The surface covered by this nanobody is a largely nonpolar stretch of beta strands, bordered by loops and a helix. It belongs to the tRNA pseudouridine32 synthase / 23S rRNA pseudouridine746 synthase of Gammaproteobacteria, and the sequence shown may be a single domain of that enzyme. All structures and binding outcomes described here are computed predictions, and none comes from an assay.

Target: MPLDPDFIYDPPQSDLEILYEDTDLIAINKPAGLLSVMGRLPEHQDSAYWRILQKIPQAKVLHRLDMATSGILIFAKHREAEVAMSR

Starting nanobody: QVQLVESGGGLVQAGGSLRLSCAASGSTTIIDLMGWYRQAPGKQRDFLAVIFIDGSTNYADSVKGRFTISRDNAKNTAYLQMNSLKVEDTAVYYCAAVDLRPESYNYWGQGTQVTVSS

Predicted complex (target, then binder):
């Protein structure tokens, strides 16, 4: 669902559950109610990608899940991994 | 396109065991990540277990020691062995998969019902 302009964003505050990590990739269990990537508005900055960037500054988005959806979300830890995944 | 089909659900008494299967079809490559979630009525979908192409695994704390995930890479199939089942394990169980190549795609199965009776 696209965000309603009157919608109040209140994502889960618990630490992200890390499902897998190696030198190239990190996979998390994205909880329902958390954005995959930052939105335009300052109040939409808190997202899975934002939280990952705090520990892995070179991380890149590979795919997204809808805010309401929980599931496995995978980030590349650096550009070379991102490029390798796009082939 | 990859399609995931769960099987092995059903009715079981508390303390019993079930083995779920998730077969992935339509892929020419071995799927990188396969996992299991479950959803009880009125609750959020919960992560249970994940297995990677190299065989490494991770489990939710609530099922460690009782559930074991495994896979057969030749068949692109993941399994969930569920032992010491409790009434609170009653849920629809969903297979999840992520195929990182050629691009990252998420897949879900339609779910299989597991009902644990006392």
């Amino acid at each position: 669902m696209p965000l309603d302009p009157d919608f109040i964003y209140d994502p889960p505050q618990s630490d992200l559950e890390i499902l897998y990590e190696d030198t190239d990739l990190i996979a998390i269990n994205k909880p329902a109610g958390l954005l995959s990537v930052m939105g335009r508005l300052p109040e939409h900055q808190d997202s899975a990608y934002w939280r990952i960037l705090q520990k892995i500054p070179q991380a890149k988005v590979l795919h997204r899940l809808d805010m309401a959806t929980s599931g496995i979300l995978i980030f590349a830890k650096h550009r070379e991994a991102e490029v390798a995944m796009s082939r | 396109q990859v399609q995931l089909v769960e099987s092995g659900g059903g009715l079981v008494q508390a303390g019993g065991s079930l083995r779920l299967s998730c077969a992935a079809s339509g892929s020419t490559t071995i799927i990188d990540l396969m996992g299991w979630y479950r959803q009880a009525p009125g609750k959020q979908r919960d992560f249970l277990a994940v297995i990677f192409i190299d065989g490494s695994t991770n489990y939710a704390d609530s099922v460690k020691g009782r559930f074991t995930i495994s896979r057969d890479n030749a068949k692109n199939t993941a399994y969930l062995q569920m032992n010491s089942l409790k009434v609170e394990d009653t849920a629809v169980y969903y297979c999840a998969a992520v195929d990182l190549r050629p691009e990252s795609y998420n897949y879900w199965g339609q779910g299989t019902q597991v009902t644990v009776s006392s």

Residues are numbered sequentially along each chain, without an antibody numbering scheme. At the outset, binder L33 and V98 rest on the target's strand residues I72 and I74, while binder F47, F52 and N58 cover target L19 and Y20. The binder's CDR3 loop also reaches target H63, L65 and M85. Each variant is made from the parent sequence, meaning the best design up to that point.

## Tryptophan at 33

The predicted result of L33->W is poorer binding. This CDR1 leucine lies against target I72 and I74, and with tryptophan no reliable pose emerges. A broad, rigid indole may fit poorly where a leucine nestles against two branched side chains.

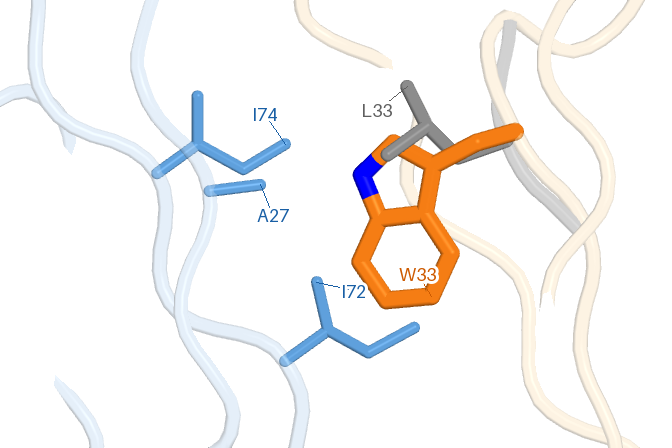
L33->W is overlaid on the parent pose near target A27, I72 and I74, with the old side chain gray, the new one orange and target residues blue. These views use one predicted model apiece and draw its polar contacts as dashes; some don't hold up in repeat predictions, and the text doesn't count them.

## Lysine at 33, tyrosine at 100

If the binder takes on L33->K/L100->Y, its engagement with the target will likely be impaired. The two leucines cover target I72, I74 and M85, and the variant cannot be placed with confidence. A charge or a bulky phenol could each disturb this oily patch, but their effects cannot be separated.

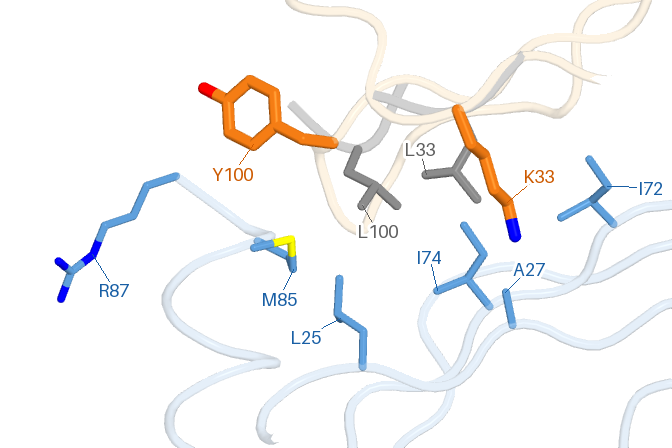
L33->K/L100->Y is overlaid on the parent pose beside target I72, I74 and M85.

## Threonine at 102

In the modelled complex, P102->T binds about as favorably as the parent sequence. The CDR3 proline only grazes target S86 and R87, and threonine makes no lasting contact. Binder N106 gains packing on target I72 but loses its hydrogen bond to H63, and binder W108 leaves target G71. These changes seem to balance, and the mutation is not kept.

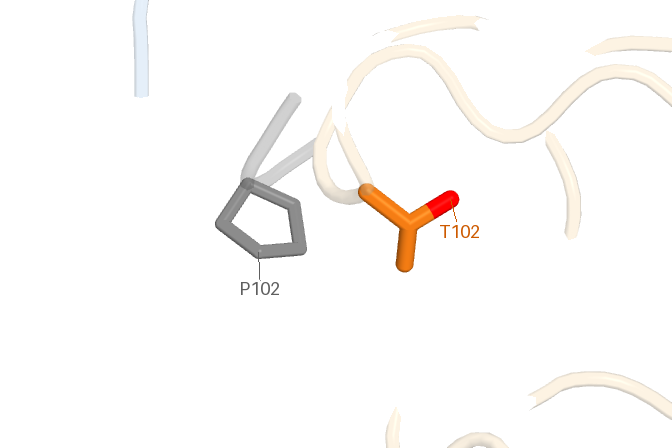
P102->T is shown with the old binder laid onto the new pose and no target residue close enough to draw.

## Leucine at 98

The interface of V98->L is likely worse than that of the parent sequence. The CDR3 valine sits on target I72 and I74, whereas leucine yields no dependable pose. Both are hydrophobic, so the site seems to distinguish shape, perhaps preferring valine's compact branching.

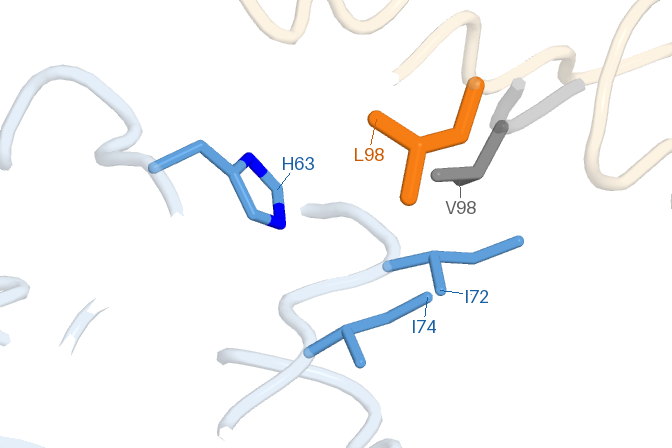
V98->L is shown beside target H63, I72 and I74.

## Tyrosine at 33, glutamine at 100

L33->Y/L100->Q, compared with the parent sequence, is predicted to reduce affinity. The leucines that cover target I72, I74 and M85 are again replaced together, and the pose becomes uncertain. Putting polar groups on this nonpolar surface may cost desolvation with little in return.

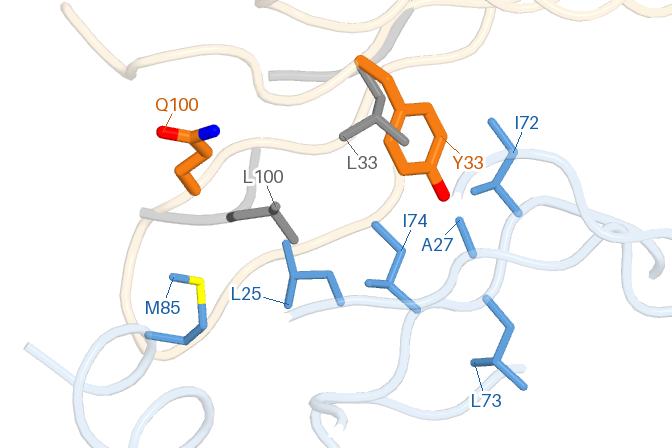
L33->Y/L100->Q is overlaid on the parent pose near target I72, I74 and M85.

## Proline at 104

For S104->P, the prediction is improved binding. Serine at this CDR3 position touches target H63 alone, while proline lies against both L62 and H63. The ring adds nonpolar contact and may also steady the loop. This variant becomes the parent sequence.

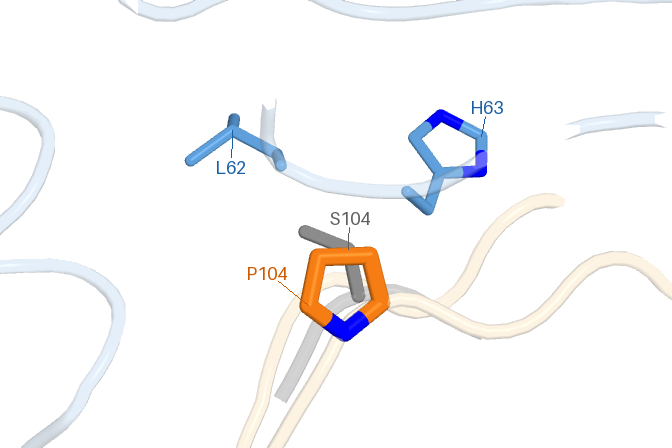
S104->P is shown beside target L62 and H63.

## Tyrosine at 50, histidine at 101

With V50->Y/R101->H, engagement with the target will likely be severely impaired. In the parent, V50 of CDR2 only brushes target L19 and I72, and R101 of CDR3 brushes M85 and R87. The variant has no trustworthy pose. Such light contacts explain little, although a tyrosine might lack room at 50.

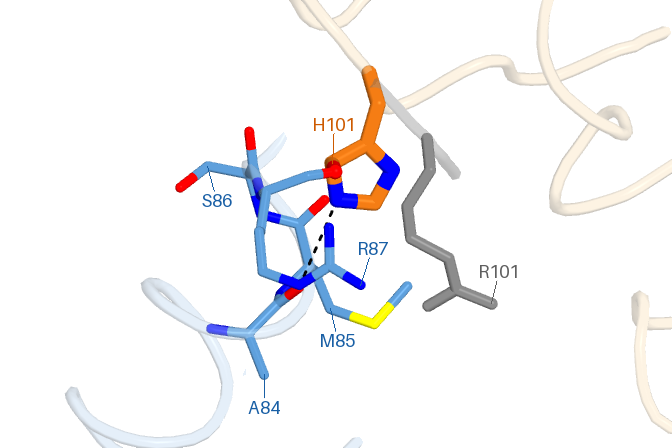
R101->H is shown near target A84, M85, S86 and R87.

## Asparagine at 54, glycine at 98

In simulations, D54->N/V98->G binds far less favorably than the parent sequence, and no pose is well defined. D54 in CDR2 hardly reaches target Y20, whereas V98 covers I72 and I74. Removing the valine side chain and loosening the backbone is the likelier cause, though the pair does not prove it.

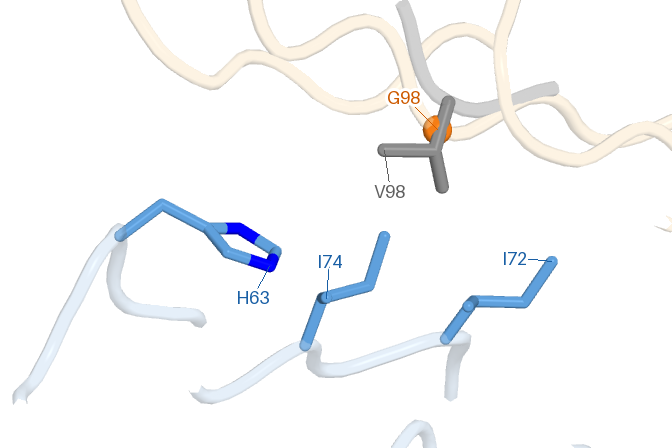
V98->G is shown beside target H63, I72 and I74.

## Asparagine at 99, glutamine at 105

D99->N/Y105->Q likely gives a better interface than the parent sequence. Neither CDR3 position holds a steady contact with the target before or after, so contacts do not explain the gain. Losing a negative charge or altering the loop's preferred shape could contribute. Both mutations are carried forward.

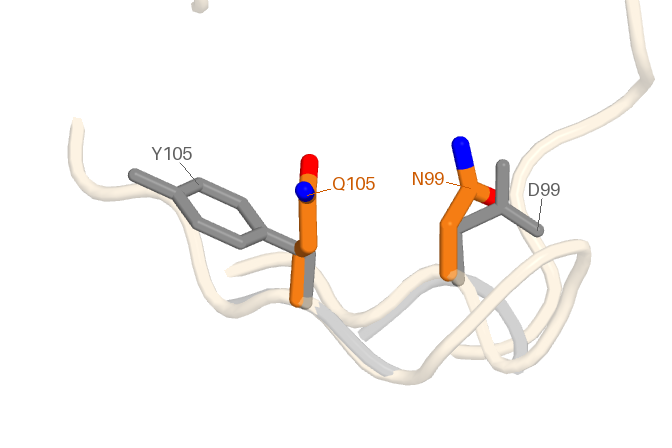
D99->N/Y105->Q is shown with no target residue close enough to draw.

## Leucine at 102

P102->L is predicted to enhance affinity over the parent sequence. The proline skims target M85 and R87, and leucine has no persistent partner. Elsewhere, binder Q44 meets target A32, binder R45 gains a backbone hydrogen bond with target S70, and binder L100 trades target M85 for Y20. Binder Y37 and N58 lose their packing on target I72 and L19, respectively.

The benefit appears indirect. Since threonine here left predicted binding unchanged in an earlier parent, simply removing proline may not be enough. L102 joins the parent sequence.

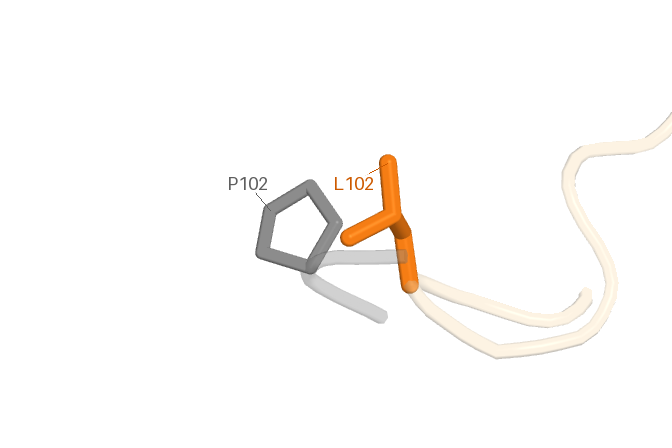
P102->L is shown with the old binder laid onto the new pose and no target residue within drawing range.

## Leucine at 52, histidine at 104

The computed outcome of F52->L/P104->H is improved binding. Leucine keeps the CDR2 contact that phenylalanine made with target Y20. Where proline lay against target H63, histidine forms backbone-to-backbone hydrogen bonds with R64 and D66, and also packs against D66 and makes a further hydrogen bond to it. Proline has no amide hydrogen to donate, so its replacement opens new ways to pair with this target loop.

The pose shifts. Binder L33, Y37 and V50 gain contact with target I74, I72 and Y20, respectively, while Y37 gives up N29 and G71. The new hydrogen bonds are a plausible source of the gain, but neither mutation is tested alone. Both are kept.

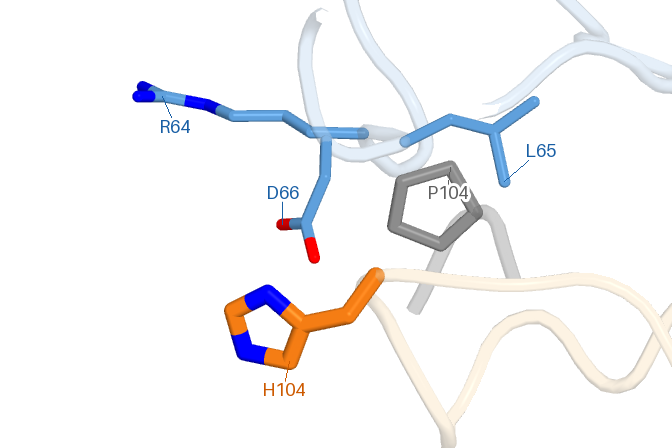
P104->H is shown beside target R64, L65 and D66, with the old binder laid onto the new pose.

## Phenylalanine at 58

If the binder takes on N58->F, its hold on the target will likely be greatly weakened. This CDR2 asparagine now hydrogen bonds to the backbone of target L19 and packs against L19 and Y20. Phenylalanine retains only the Y20 contact. Even beside hydrophobic side chains, an exposed strand backbone seems to need a polar partner.

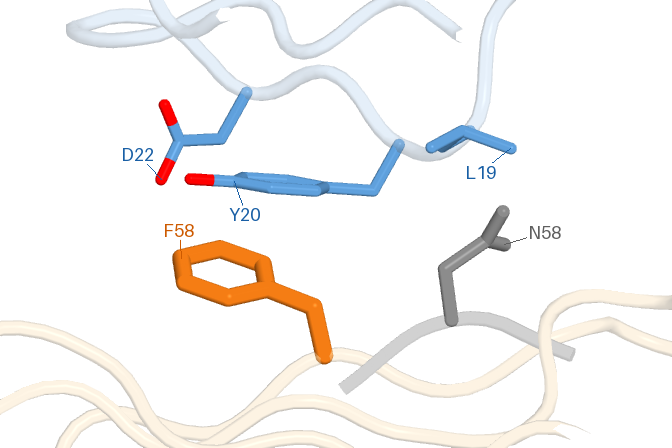
N58->F is shown near target L19, Y20 and D22.

## Tryptophan at 52

In the modelled complex, L52->W binds far less favorably than the parent sequence. Leucine rests on target Y20, but tryptophan lies against L25, I74 and M85 instead. Binder V50 loses Y20, and binder E103 and H104 lose hydrogen bonds to the backbone of target R64 and D66, respectively. The indole finds new neighbors, apparently at the price of unseating the binder.

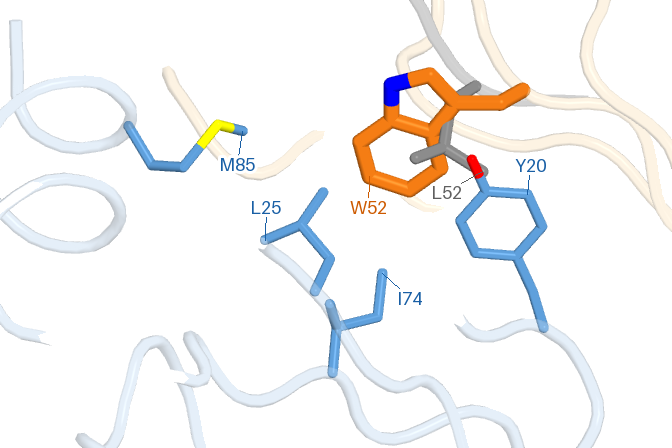
L52->W is shown among target Y20, L25, I74 and M85.

## Phenylalanine at 50

The interface of V50->F is likely much worse than that of the parent sequence. Valine touches target Y20, and phenylalanine reaches both L19 and Y20, while binder Y37 regains a hydrogen bond to target N29. Yet CDR3 suffers: V98 leaves target I74, E103 loses its bond to R64, and H104 stops packing on D66. The ring may act as a wedge, which would also fit the earlier variant with tyrosine here.

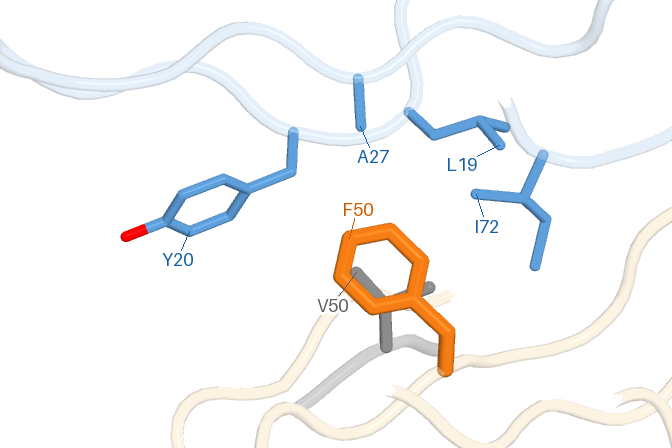
V50->F is shown near target L19, Y20, A27 and I72.

## Phenylalanine at 98, asparagine at 104

V98->F/H104->N is predicted to reduce affinity sharply relative to the parent sequence. Phenylalanine keeps valine's contacts with target I72 and I74 and adds H63, but asparagine holds none of histidine's links to R64 and D66. Binder L33, Y37 and V50 also lose packing. Asparagine could make the same backbone bonds in principle, so the loop has probably moved, through either mutation or both.

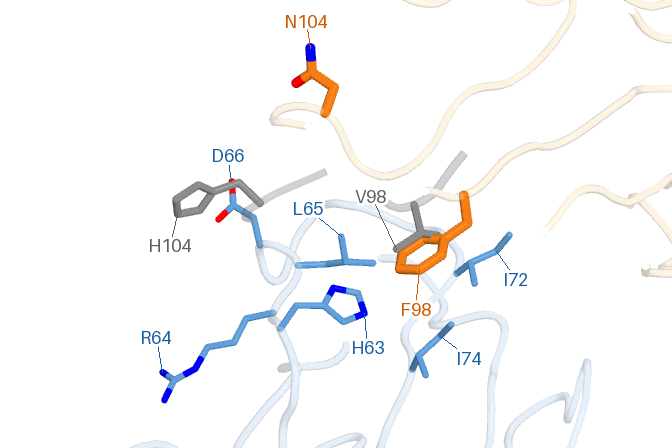
V98->F/H104->N is shown with target H63, R64, D66, I72 and I74.

## Methionine at 33, leucine at 103

For L33->M/E103->L, the prediction is poorer binding. Methionine touches target A27 in place of I72 and I74. The CDR3 glutamate packs on target H63 and hydrogen bonds to the R64 backbone, and leucine does neither. Binder H104 also loses its hydrogen bonds to target D66, and binder V50 leaves Y20. E103 may help position its neighbor, though the change at 33 could also be responsible.

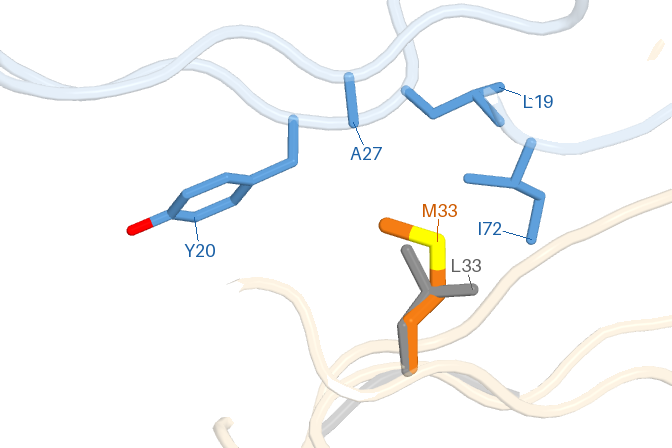
L33->M is shown near target L19, Y20, A27 and I72, with the old binder laid onto the new pose.

## Lysine at 100, leucine at 106

With L100->K/N106->L, engagement with the target will likely be severely impaired. In the parent, L100 spans target L62, H63, I74 and M85, while N106 lies against G71 and I72 and hydrogen bonds to the I72 backbone. No reliable pose remains. Either a charge in a mostly nonpolar site or the loss of a backbone partner could account for this.

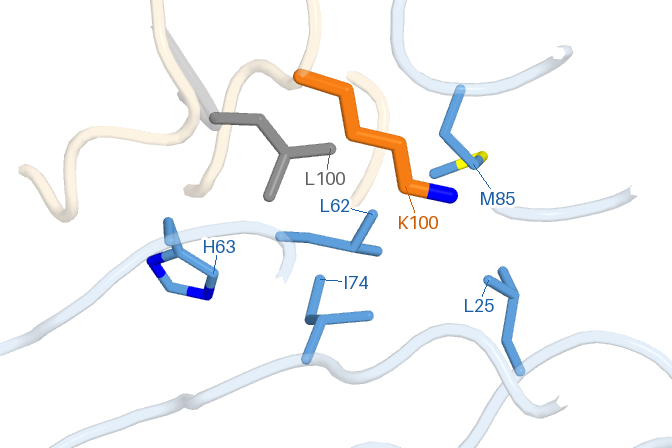
L100->K is shown among target L25, L62, H63, I74 and M85.

## The resulting design

The best design is the one reached with F52->L/P104->H. It differs from the start by F52->L/D99->N/P102->L/S104->H/Y105->Q, is predicted to bind far better, and has a confidently modelled interface.

Final nanobody: QVQLVESGGGLVQAGGSLRLSCAASGSTTIIDLMGWYRQAPGKQRDFLAVILIDGSTNYADSVKGRFTISRDNAKNTAYLQMNSLKVEDTAVYYCAAVNLRLEHQNYWGQGTQVTVSS

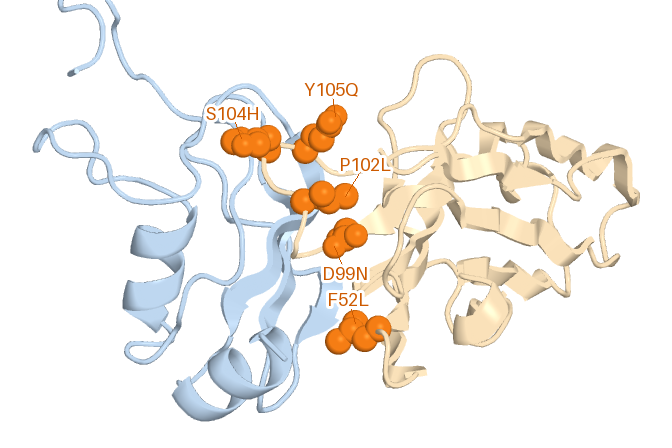
The whole final complex is shown with the target pale blue, the binder pale orange and the side chains that differ from the start as orange spheres.

## What the target asks of a binder

The predictions favor closely fitted aliphatic side chains over the target's strands. Binder L33 and V98 cover target I72 and I74, and binder L100 bridges I74 to L62, H63 and M85. Binder V50 and L52 meet target Y20, while the framework aromatics Y37 and F47 rest on target I72 and L19.

Around this core, the models favor polar residues that pair with exposed target backbone: binder N58 with L19, N106 with I72, R101 with R87, E103 with R64, and H104 with R64 and D66. CDR3 positions 99, 102 and 105 make no steady contact, yet changes among them can improve predicted binding.

The predictions argue against tryptophan at binder 33 or 52, aromatic rings at 50 or 58, and leucine at 98. With less certainty, because the mutations come in pairs, they also disfavor charged or polar groups at 33 and 100, glycine or phenylalanine at 98, and leucine at 103 or 106. On this surface, extra hydrophobic contact is not expected to pay when it displaces the hydrogen bonds to the target's backbone.